# Designing a nanobody against CtrA

The target was CtrA, the cell cycle response regulator of a two-component system in Alphaproteobacteria.

Target sequence: MDVDGKPVHLTGKEYQMLELLSLRKGTTLTKEMFLNHLYGGMDEPELKIIDVFICKLRKKLSEVTGGENYIETVWGRGYVLRDPAPAEQTDGPRLALRA

Starting nanobody, numbered sequentially along the chain: QVQLVESGGGLVQPGGSLRLSCAASGSIASAWLNGWYRQAPGKQRELVAHILKDGRTDYADSVKGRFTISRDNAKNTVYLQMNSLKPEDTAVYYCNELTMDDDDDDDDNYEYTDSWGQGTQVTVSS

This is the structural model for those sequences.
């Protein structure tokens, strides 16, 4: 996965999380939607694991973007991917999915 | 492994306050999630609050605005401040810690460990 042309190593679960967020950019996704995407209804862990995966993903994105926050928590509903506010003098980071 | 010990429970009148503490035998700085659950007699265990490694929190609707979870990494302790207590809050409260093996590159075998304390009784009654 590249952010602004810089590679970011994601685990398979982290990649699938970001994939769903990107496909549904701007749409709030519930934790149940993430579990279904990751596990397909088989051997599903508790919902709290989604919160942990989001935390890990935020950290990795922040490290390569200099602190930008792409994933918003919508309290009581879930998570949504949005572009961060653009910097005055630069384009915002671009997310690109790569295997 | 990690041992979690709750304290601070007791009997309190409606409208009162309690602060629960969860002391960990090891460093909590590496935990991805710490939480409080509760179980009332005849009911299933339910989430009360989580706090994540990055400091973000999540609460059950029934306690939102009344309870606050926090961490003190230097003391290896997680707290639950409970205000405006109601009889419905009567339960055994359990602290929880989730750790993960972040160095495992095998995506399908992500291992995590859920650790639980023994519980502390909170009773809200006049």
């Amino acid at each position: 996965m590249d952010v602004d042309g810089k590679p970011v190593h994601l685990t398979g679960k982290e990649y699938q999380m970001l994939e769903l967020l990107s496909l549904r950019k701007g749409t709030t996704l519930t934790k149940e939607m993430f579990l279904n995407h990751l596990y397909g209804g088989m051997d599903e862990p508790e919902l709290k694991i989604i919160d942990v995966f989001i935390c890990k993903l935020r950290k990795k994105l922040s490290e390569v973007t200099g602190g930008e926050n792409y994933i918003e928590t919508v309290w009581g509903r879930g998570y949504v991917l949005r572009d961060p506010a653009p910097a005055e003098q630069t384009d915002g980071p671009r997310l690109a999915l790569r295997a | 492994q990690v041992q979690l010990v709750e304290s601070g429970g007791g009997l309190v009148q409606p409208g009162g306050s309690l602060r629960l503490s969860c002391a960990a035998s090891g460093s909590i700085a590496s935990a991805w999630l710490n939480g409080w659950y509760r179980q009332a007699p005849g009911k299933q265990r339910e989430l009360v609050a989580h706090i994540l490694k990055d400091g973000r929190t999540d609460y059950a609707d029934s306690v939102k605005g009344r309870f606050t979870i926090s961490r003190d990494n230097a003391k290896n302790t997680v707290y639950l401040q409970m205000n405006s207590l109601k009889p419905e809050d009567t339960a055994v409260y359990y602290c929880n810690e989730l750790t993960m093996d972040d160095d495992d590159d095998d995506d399908d075998n992500y291992e995590y460990t859920d650790s639980w304390g023994q519980g502390t009784q909170v009773t809200v009654s006049s």

Every structure here was predicted, and every effect came from comparing computed interfaces, not from measurement.

## 1. Positions 32 and 98

We began with two nanobody mutations, tryptophan 32 to tyrosine in CDR1 and leucine 98 to threonine in CDR3. Both original residues lay against a target helix, Trp32 on Val52, Cys55 and Lys56, and Leu98 on Lys48, Ile49 and Val52.

The design came out behind in the prediction, so the starting sequence remained the parent, our best so far. No reliable binding pose emerged. Smaller, more polar side chains may have covered the helix less well, though either mutation could have been responsible.

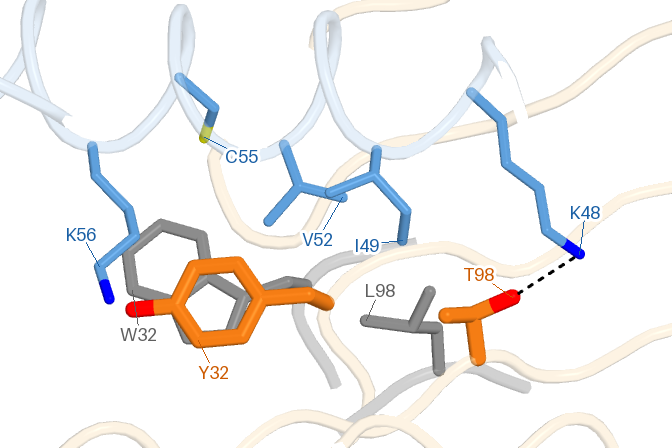
Tryptophan 32 to tyrosine and leucine 98 to threonine, with old side chains gray, new ones orange, and target Lys48, Ile49, Val52, Cys55 and Lys56 blue. In every panel, a dashed line is a polar contact in that particular model; only those that persist from model to model count as bonds in the text.

## 2. Positions 56 and 110

Next came arginine 56 to tyrosine in CDR2 and tyrosine 110 to histidine in CDR3. Arg56 had hydrogen-bonded to target Thr73 while pressed against another positive charge, target Arg58. Tyr110 had touched target Thr11 and Phe53.

Predicted affinity was about the same, and the parent stayed. His110 kept both contacts, while Tyr56 merely touched Thr73. Relief from repulsion may have offset the lost hydrogen bond.

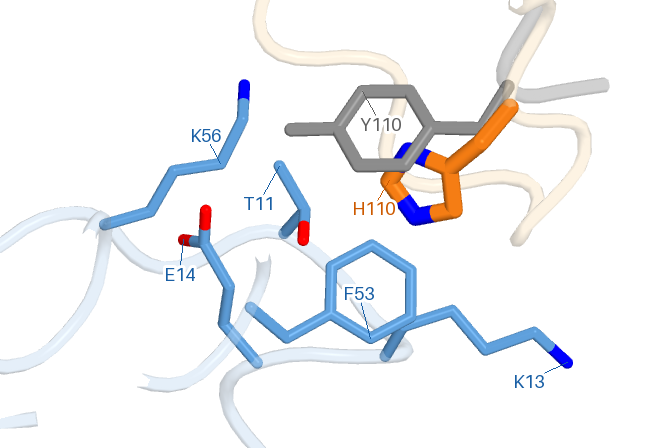
Tyrosine 110 to histidine, with target Thr11, Lys13 and Phe53.

## 3. Positions 30 and 99

What about residues with no steady contact with CtrA? This design changed two, serine 30 to asparagine in CDR1 and threonine 99 to valine in CDR3.

It scored above the parent, and both mutations were carried forward. Neither new residue engaged the target, although nanobody Arg45 gained a salt bridge to target Glu46. The effect may have been indirect, and neither mutation could be credited alone.

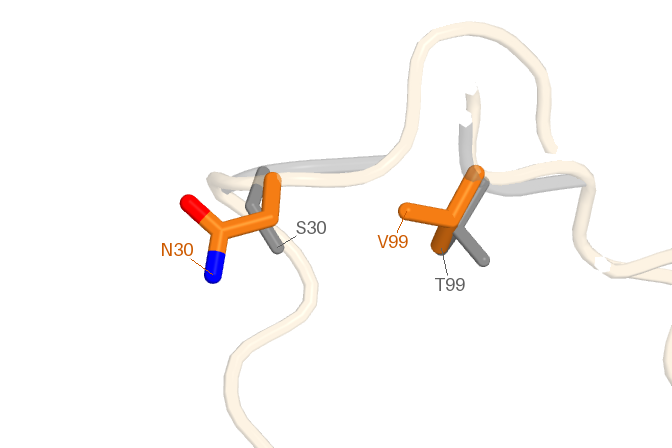
Serine 30 to asparagine and threonine 99 to valine, with no target residue near enough to draw.

## 4. Position 52

In CDR2, the nanobody's Leu52 nestled against Asp51, Val52 and Cys55 of the target helix. The mutation was leucine 52 to valine.

The modelled interaction got much weaker, and leucine stayed. The nanobody could no longer be placed with confidence. Valine is also hydrophobic, but it is shorter and branches nearer the backbone, so it probably could not fill the same space.

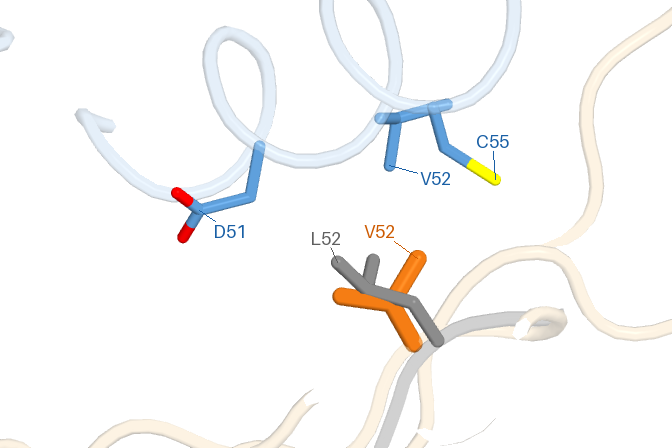
Leucine 52 to valine, facing target Asp51, Val52 and Cys55.

## 5. Positions 32 and 100

Here tryptophan 32 to phenylalanine came with methionine 100 to tyrosine in CDR3. The original residues shared target Val52 and Lys56, with Trp32 also reaching Cys55, and Met100 reaching Ile49 and Phe53.

This pair fell far behind in the prediction and was dropped. There was no trustworthy pose to inspect. A smaller ring at 32 could have cost surface, or a rigid ring at 100 could have crowded a site that suited flexible methionine.

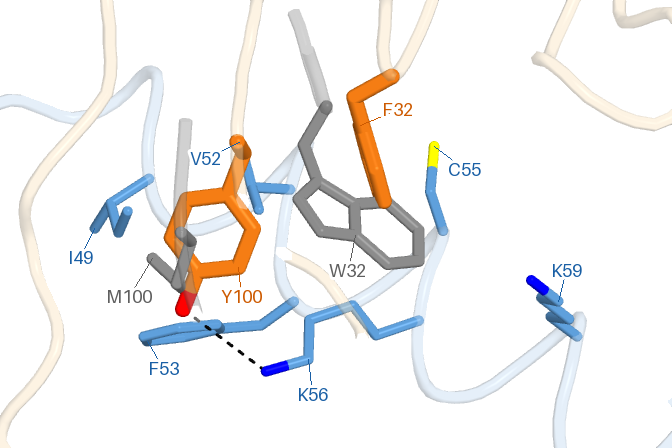
Methionine 100 to tyrosine and tryptophan 32 to phenylalanine, with target Ile49, Val52, Phe53, Cys55 and Lys56.

## 6. Position 32

Tryptophan 32 to aspartate put a small acid where a large ring had covered target Val52, Cys55 and Lys56.

The predicted effect was negative, so the parent stood. Asp32 still touched Val52 and even formed a salt bridge with Lys56, but it lost Cys55. Apparently a charge pair could not replace tryptophan's broad contact with the helix.

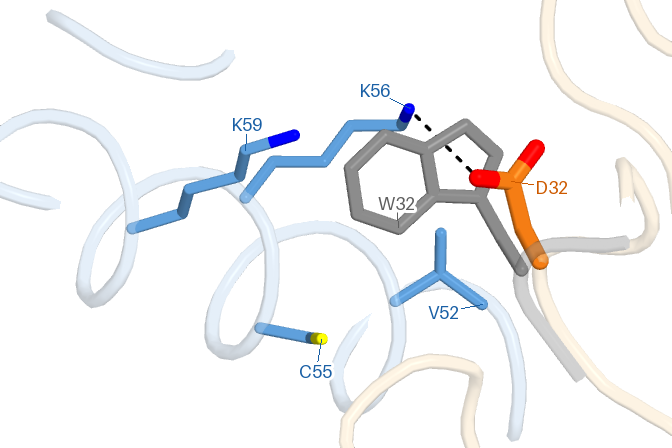
Tryptophan 32 to aspartate, near target Val52, Cys55, Lys56 and Lys59.

## 7. Position 110

Another ring gave way to an acid in tyrosine 110 to aspartate. In this parent, Tyr110 rested on target Lys13 and Phe53.

Predicted affinity was higher, and this design became the parent. Asp110 kept both contacts and added hydrogen bonds to target Thr11 and the backbone of Lys13. A carboxylate accepts hydrogen bonds well, and these plausibly outweighed repulsion from nearby target Glu14.

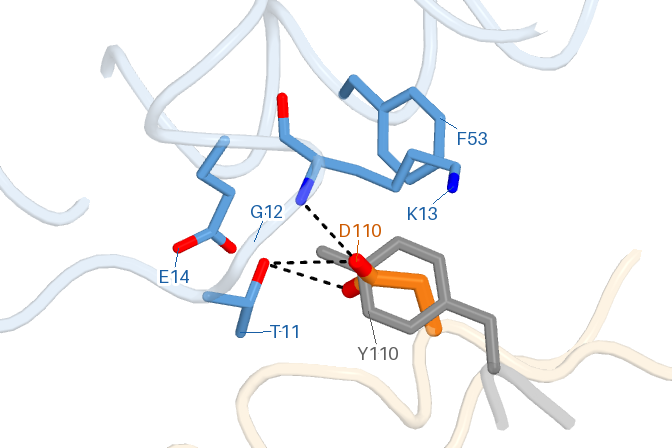
Tyrosine 110 to aspartate, with target Thr11, Lys13, Glu14 and Phe53.

## 8. Position 32

Tryptophan 32 to tyrosine now returned on its own, replacing the ring that spanned target Val52, Cys55 and Lys56.

The design scored below the parent and was set aside. Tyr32 reached Val52 and Lys56 but, like aspartate, missed Cys55. Being aromatic seemed insufficient without the breadth of tryptophan's double ring.

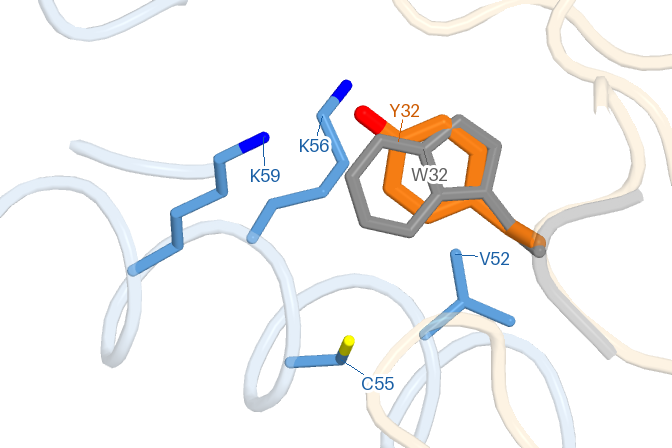
Tryptophan 32 to tyrosine, beside target Val52, Cys55 and Lys56.

## 9. Positions 96 and 100

Two CDR3 mutations followed, asparagine 96 to tyrosine and methionine 100 to valine. Asn96 had hydrogen-bonded to target Lys48, while Met100 lay against target Val52 and Lys56.

Predicted affinity was far lower, and neither was kept. Val100 preserved methionine's contacts, but Tyr96 touched Lys48 without the hydrogen bond. Nanobody Asp114 also lost its salt bridge to Lys48, and Asp110 its bond to the target's Lys13 backbone. The bulky ring may have disrupted the polar network around Lys48, though valine could have contributed to the loss.

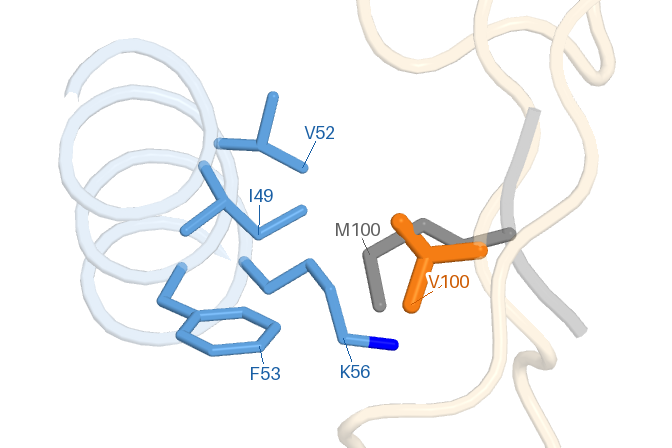
Methionine 100 to valine, with target Ile49, Val52, Phe53 and Lys56.

## 10. Positions 32 and 110

This design combined tryptophan 32 to histidine with aspartate 110 to phenylalanine. Trp32 had covered target Val52, Cys55 and Lys56, and Asp110 had hydrogen-bonded to target Thr11 and the Lys13 backbone while touching Phe53.

The modelled interaction became much weaker, leaving the parent in place. His32 retained only Val52, and Phe110 only Phe53. Nanobody Leu52 and Leu98 also lost target Val52, and the Arg45 salt bridge disappeared. Both sites gave up contacts, so both may have mattered.

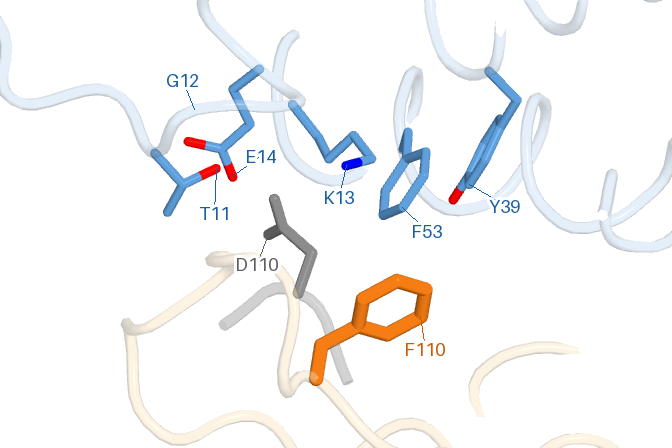
Aspartate 110 to phenylalanine, among target Thr11, Lys13, Tyr39 and Phe53.

## 11. Position 113

Threonine 113 to isoleucine altered a CDR3 residue that had no consistent contact with CtrA.

It came out behind in the prediction, and threonine stayed. Ile113 did not engage the target either, so the contacts offered no explanation.

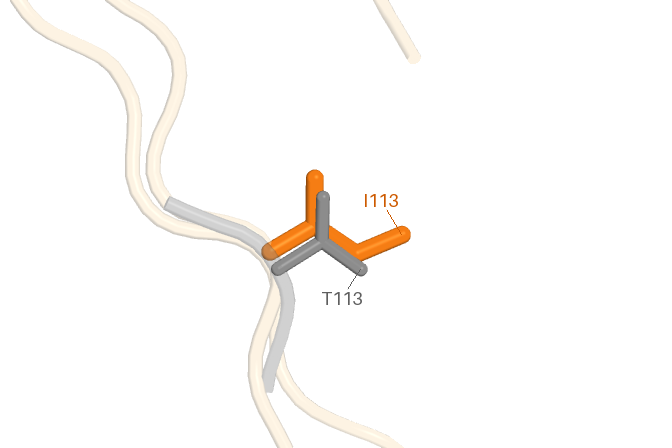
Threonine 113 to isoleucine, with no target residue close enough to show.

## 12. Position 107

In CDR3's acidic stretch, Asp107 hydrogen-bonded to target His9. The mutation was aspartate 107 to threonine.

The design scored about level with the parent and was not adopted. Thr107 only grazed target Thr11, and the nanobody shifted. Its Thr57 backbone bonded to target Trp75 and its Asp58 met Thr73, while its Leu33 moved from target Lys48 and Val52 to Asp51 and its Arg45 lost Glu46. Gains and losses seemed to cancel.

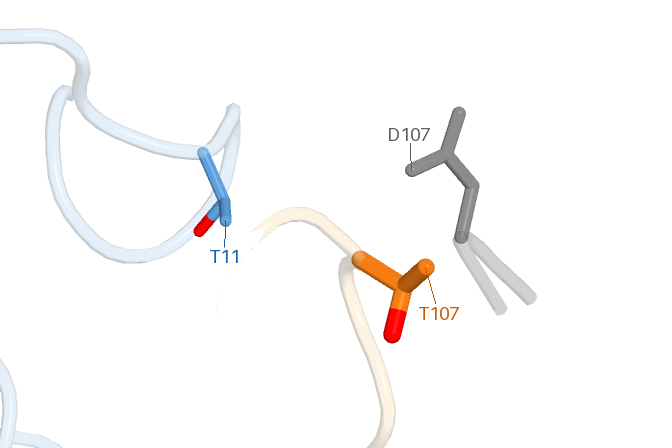
Aspartate 107 to threonine near target Thr11, with the old nanobody laid onto the new pose.

## 13. Position 56

Arginine 56 to aspartate reversed a charge in CDR2. In the parent, Arg56 lay against target Arg58.

The predicted effect was positive, giving us a new parent. Asp56 formed a salt bridge with Arg58 and a hydrogen bond to target Thr73. The pose shifted, bringing nanobody Thr57 and Asp58 onto target Thr73, Trp75 and Gly76 at the expense of Leu33 and Arg45 contacts. A similar shift had been neutral in design 12, so turning repulsion into attraction was the likelier source of the gain.

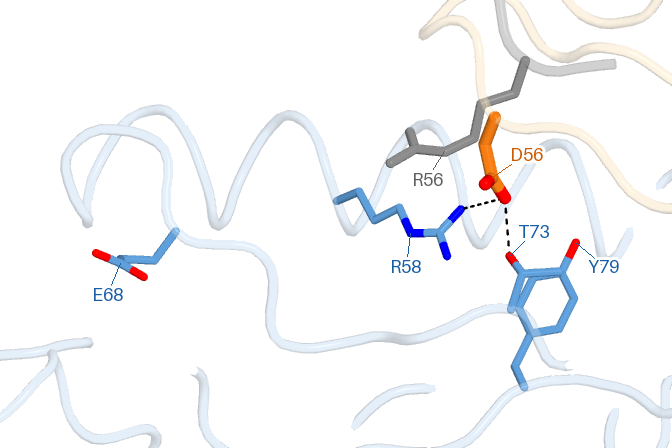
Arginine 56 to aspartate, with target Arg58, Thr73 and Tyr79.

## 14. Positions 110 and 113

Now aspartate 110 to tyrosine arrived with threonine 113 to isoleucine. In the shifted pose, Asp110 touched and hydrogen-bonded to target Tyr39, while Thr113 still had no steady partner.

The pair came out ahead in the prediction, and both were carried forward. Tyr110 kept the bond to Tyr39 and reached target Phe53. Elsewhere, nanobody Met100 gained target Lys56, while Leu98 lost Val52 and Asp108 lost a bond to the Lys13 backbone.

Recall that both incoming residues had lost earlier comparisons. The new pose may have suited a long aromatic side chain at 110, but neither mutation was tested alone on this parent.

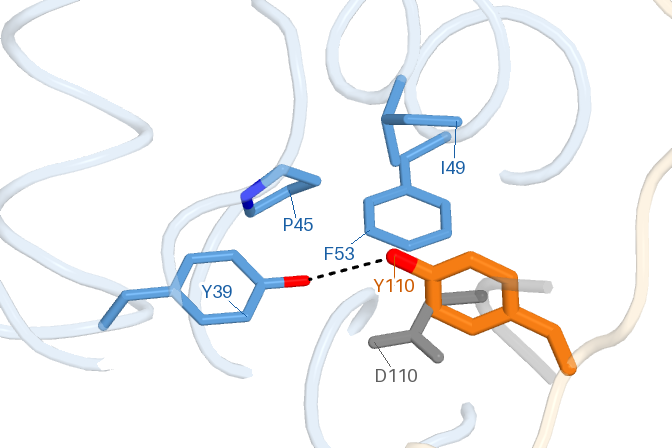
Aspartate 110 to tyrosine near target Tyr39 and Phe53, with the old nanobody laid onto the new pose.

## 15. Position 98

Leucine 98 to phenylalanine enlarged a CDR3 side chain that by now touched only target Lys48.

The modelled interaction hardly changed, and leucine remained. Phe98 added target Ile49 and Val52, but nanobody Tyr112 lost Ile49. The ring may simply have taken over surface from its neighbour.

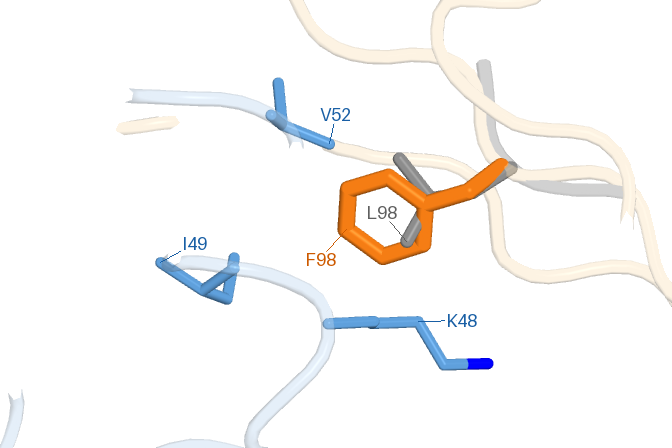
Leucine 98 to phenylalanine, beside target Lys48, Ile49 and Val52.

## 16. Position 52

Leucine 52 to tyrosine likewise introduced a ring, this time where CDR2 met target Asp51 and Cys55.

The design scored far below the parent and was discarded. No dependable pose was found. Since smaller valine had also fared badly, this site probably called for leucine's particular size and shape.

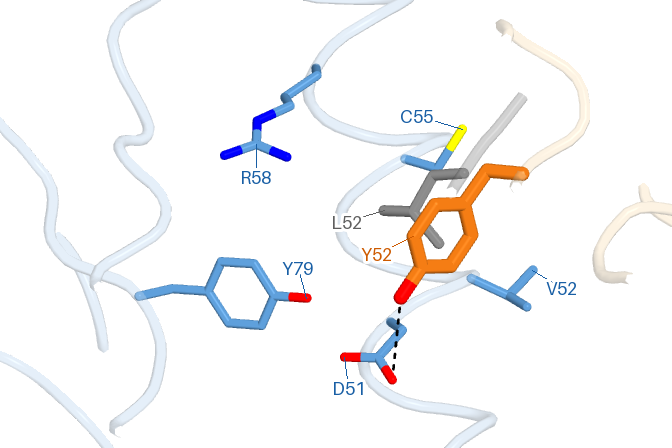
Leucine 52 to tyrosine, with target Asp51, Cys55, Arg58 and Tyr79.

## 17. Position 106

Aspartate 106 to glutamine removed a CDR3 charge that only brushed target Thr11.

The predicted effect was neutral, and the parent was retained. Gln106 had no lasting contact, while nanobody Asp103 and Asp108 engaged Thr11, with Asp103 nearing the like charge of target Glu14. Neighbouring aspartates apparently stood in for one another.

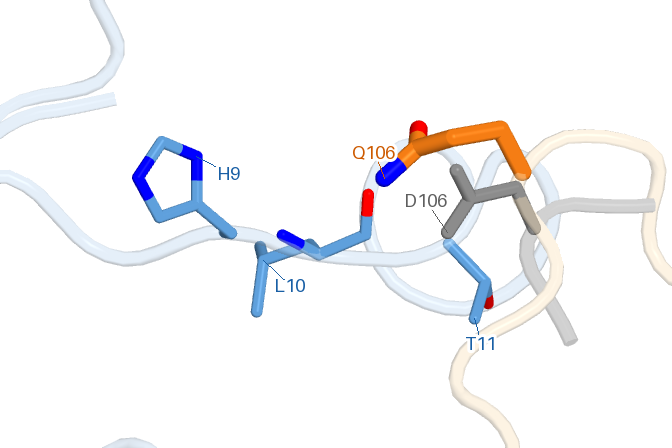
Aspartate 106 to glutamine, near target His9, Leu10 and Thr11.

## What the predictions favored

Design 14 was the overall best, with a confidently modelled interface and predicted affinity far higher than at the start. It carried serine 30 to asparagine, arginine 56 to aspartate, threonine 99 to valine and threonine 113 to isoleucine, with position 110 back at tyrosine.

Final sequence: QVQLVESGGGLVQPGGSLRLSCAASGSIANAWLNGWYRQAPGKQRELVAHILKDGDTDYADSVKGRFTISRDNAKNTVYLQMNSLKPEDTAVYYCNELVMDDDDDDDDNYEYIDSWGQGTQVTVSS

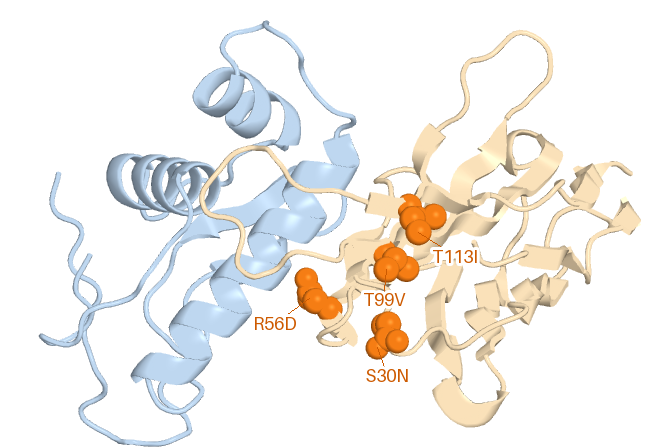
The final complex, with CtrA pale blue, the nanobody pale orange, and side chains that differ from the start as orange spheres.

So what did CtrA want from a binder? Along its helix from Lys48 to Lys56, the predictions favored well-fitted hydrophobic side chains, above all a broad tryptophan at nanobody position 32 and leucine at 52. Position 98 accepted leucine or phenylalanine. Met100 also stayed, though it was never changed alone.

Around that core, they favored complementary polar groups: an acid at 56 facing target Arg58, and Asn96 and Asp114 holding target Lys48. In the final pose, nanobody residues 57 to 59 and Lys64 engaged the target loop at Trp75 and Gly76. Position 110 did best with a hydrogen-bonding side chain that also reached target Phe53, aspartate in the earlier pose and tyrosine, alongside Ile113, in the later one.

The predictions argued against shrinking Trp32, resizing Leu52, placing a positive charge beside target Arg58 and, less certainly, putting a bulky ring among the polar partners of target Lys48.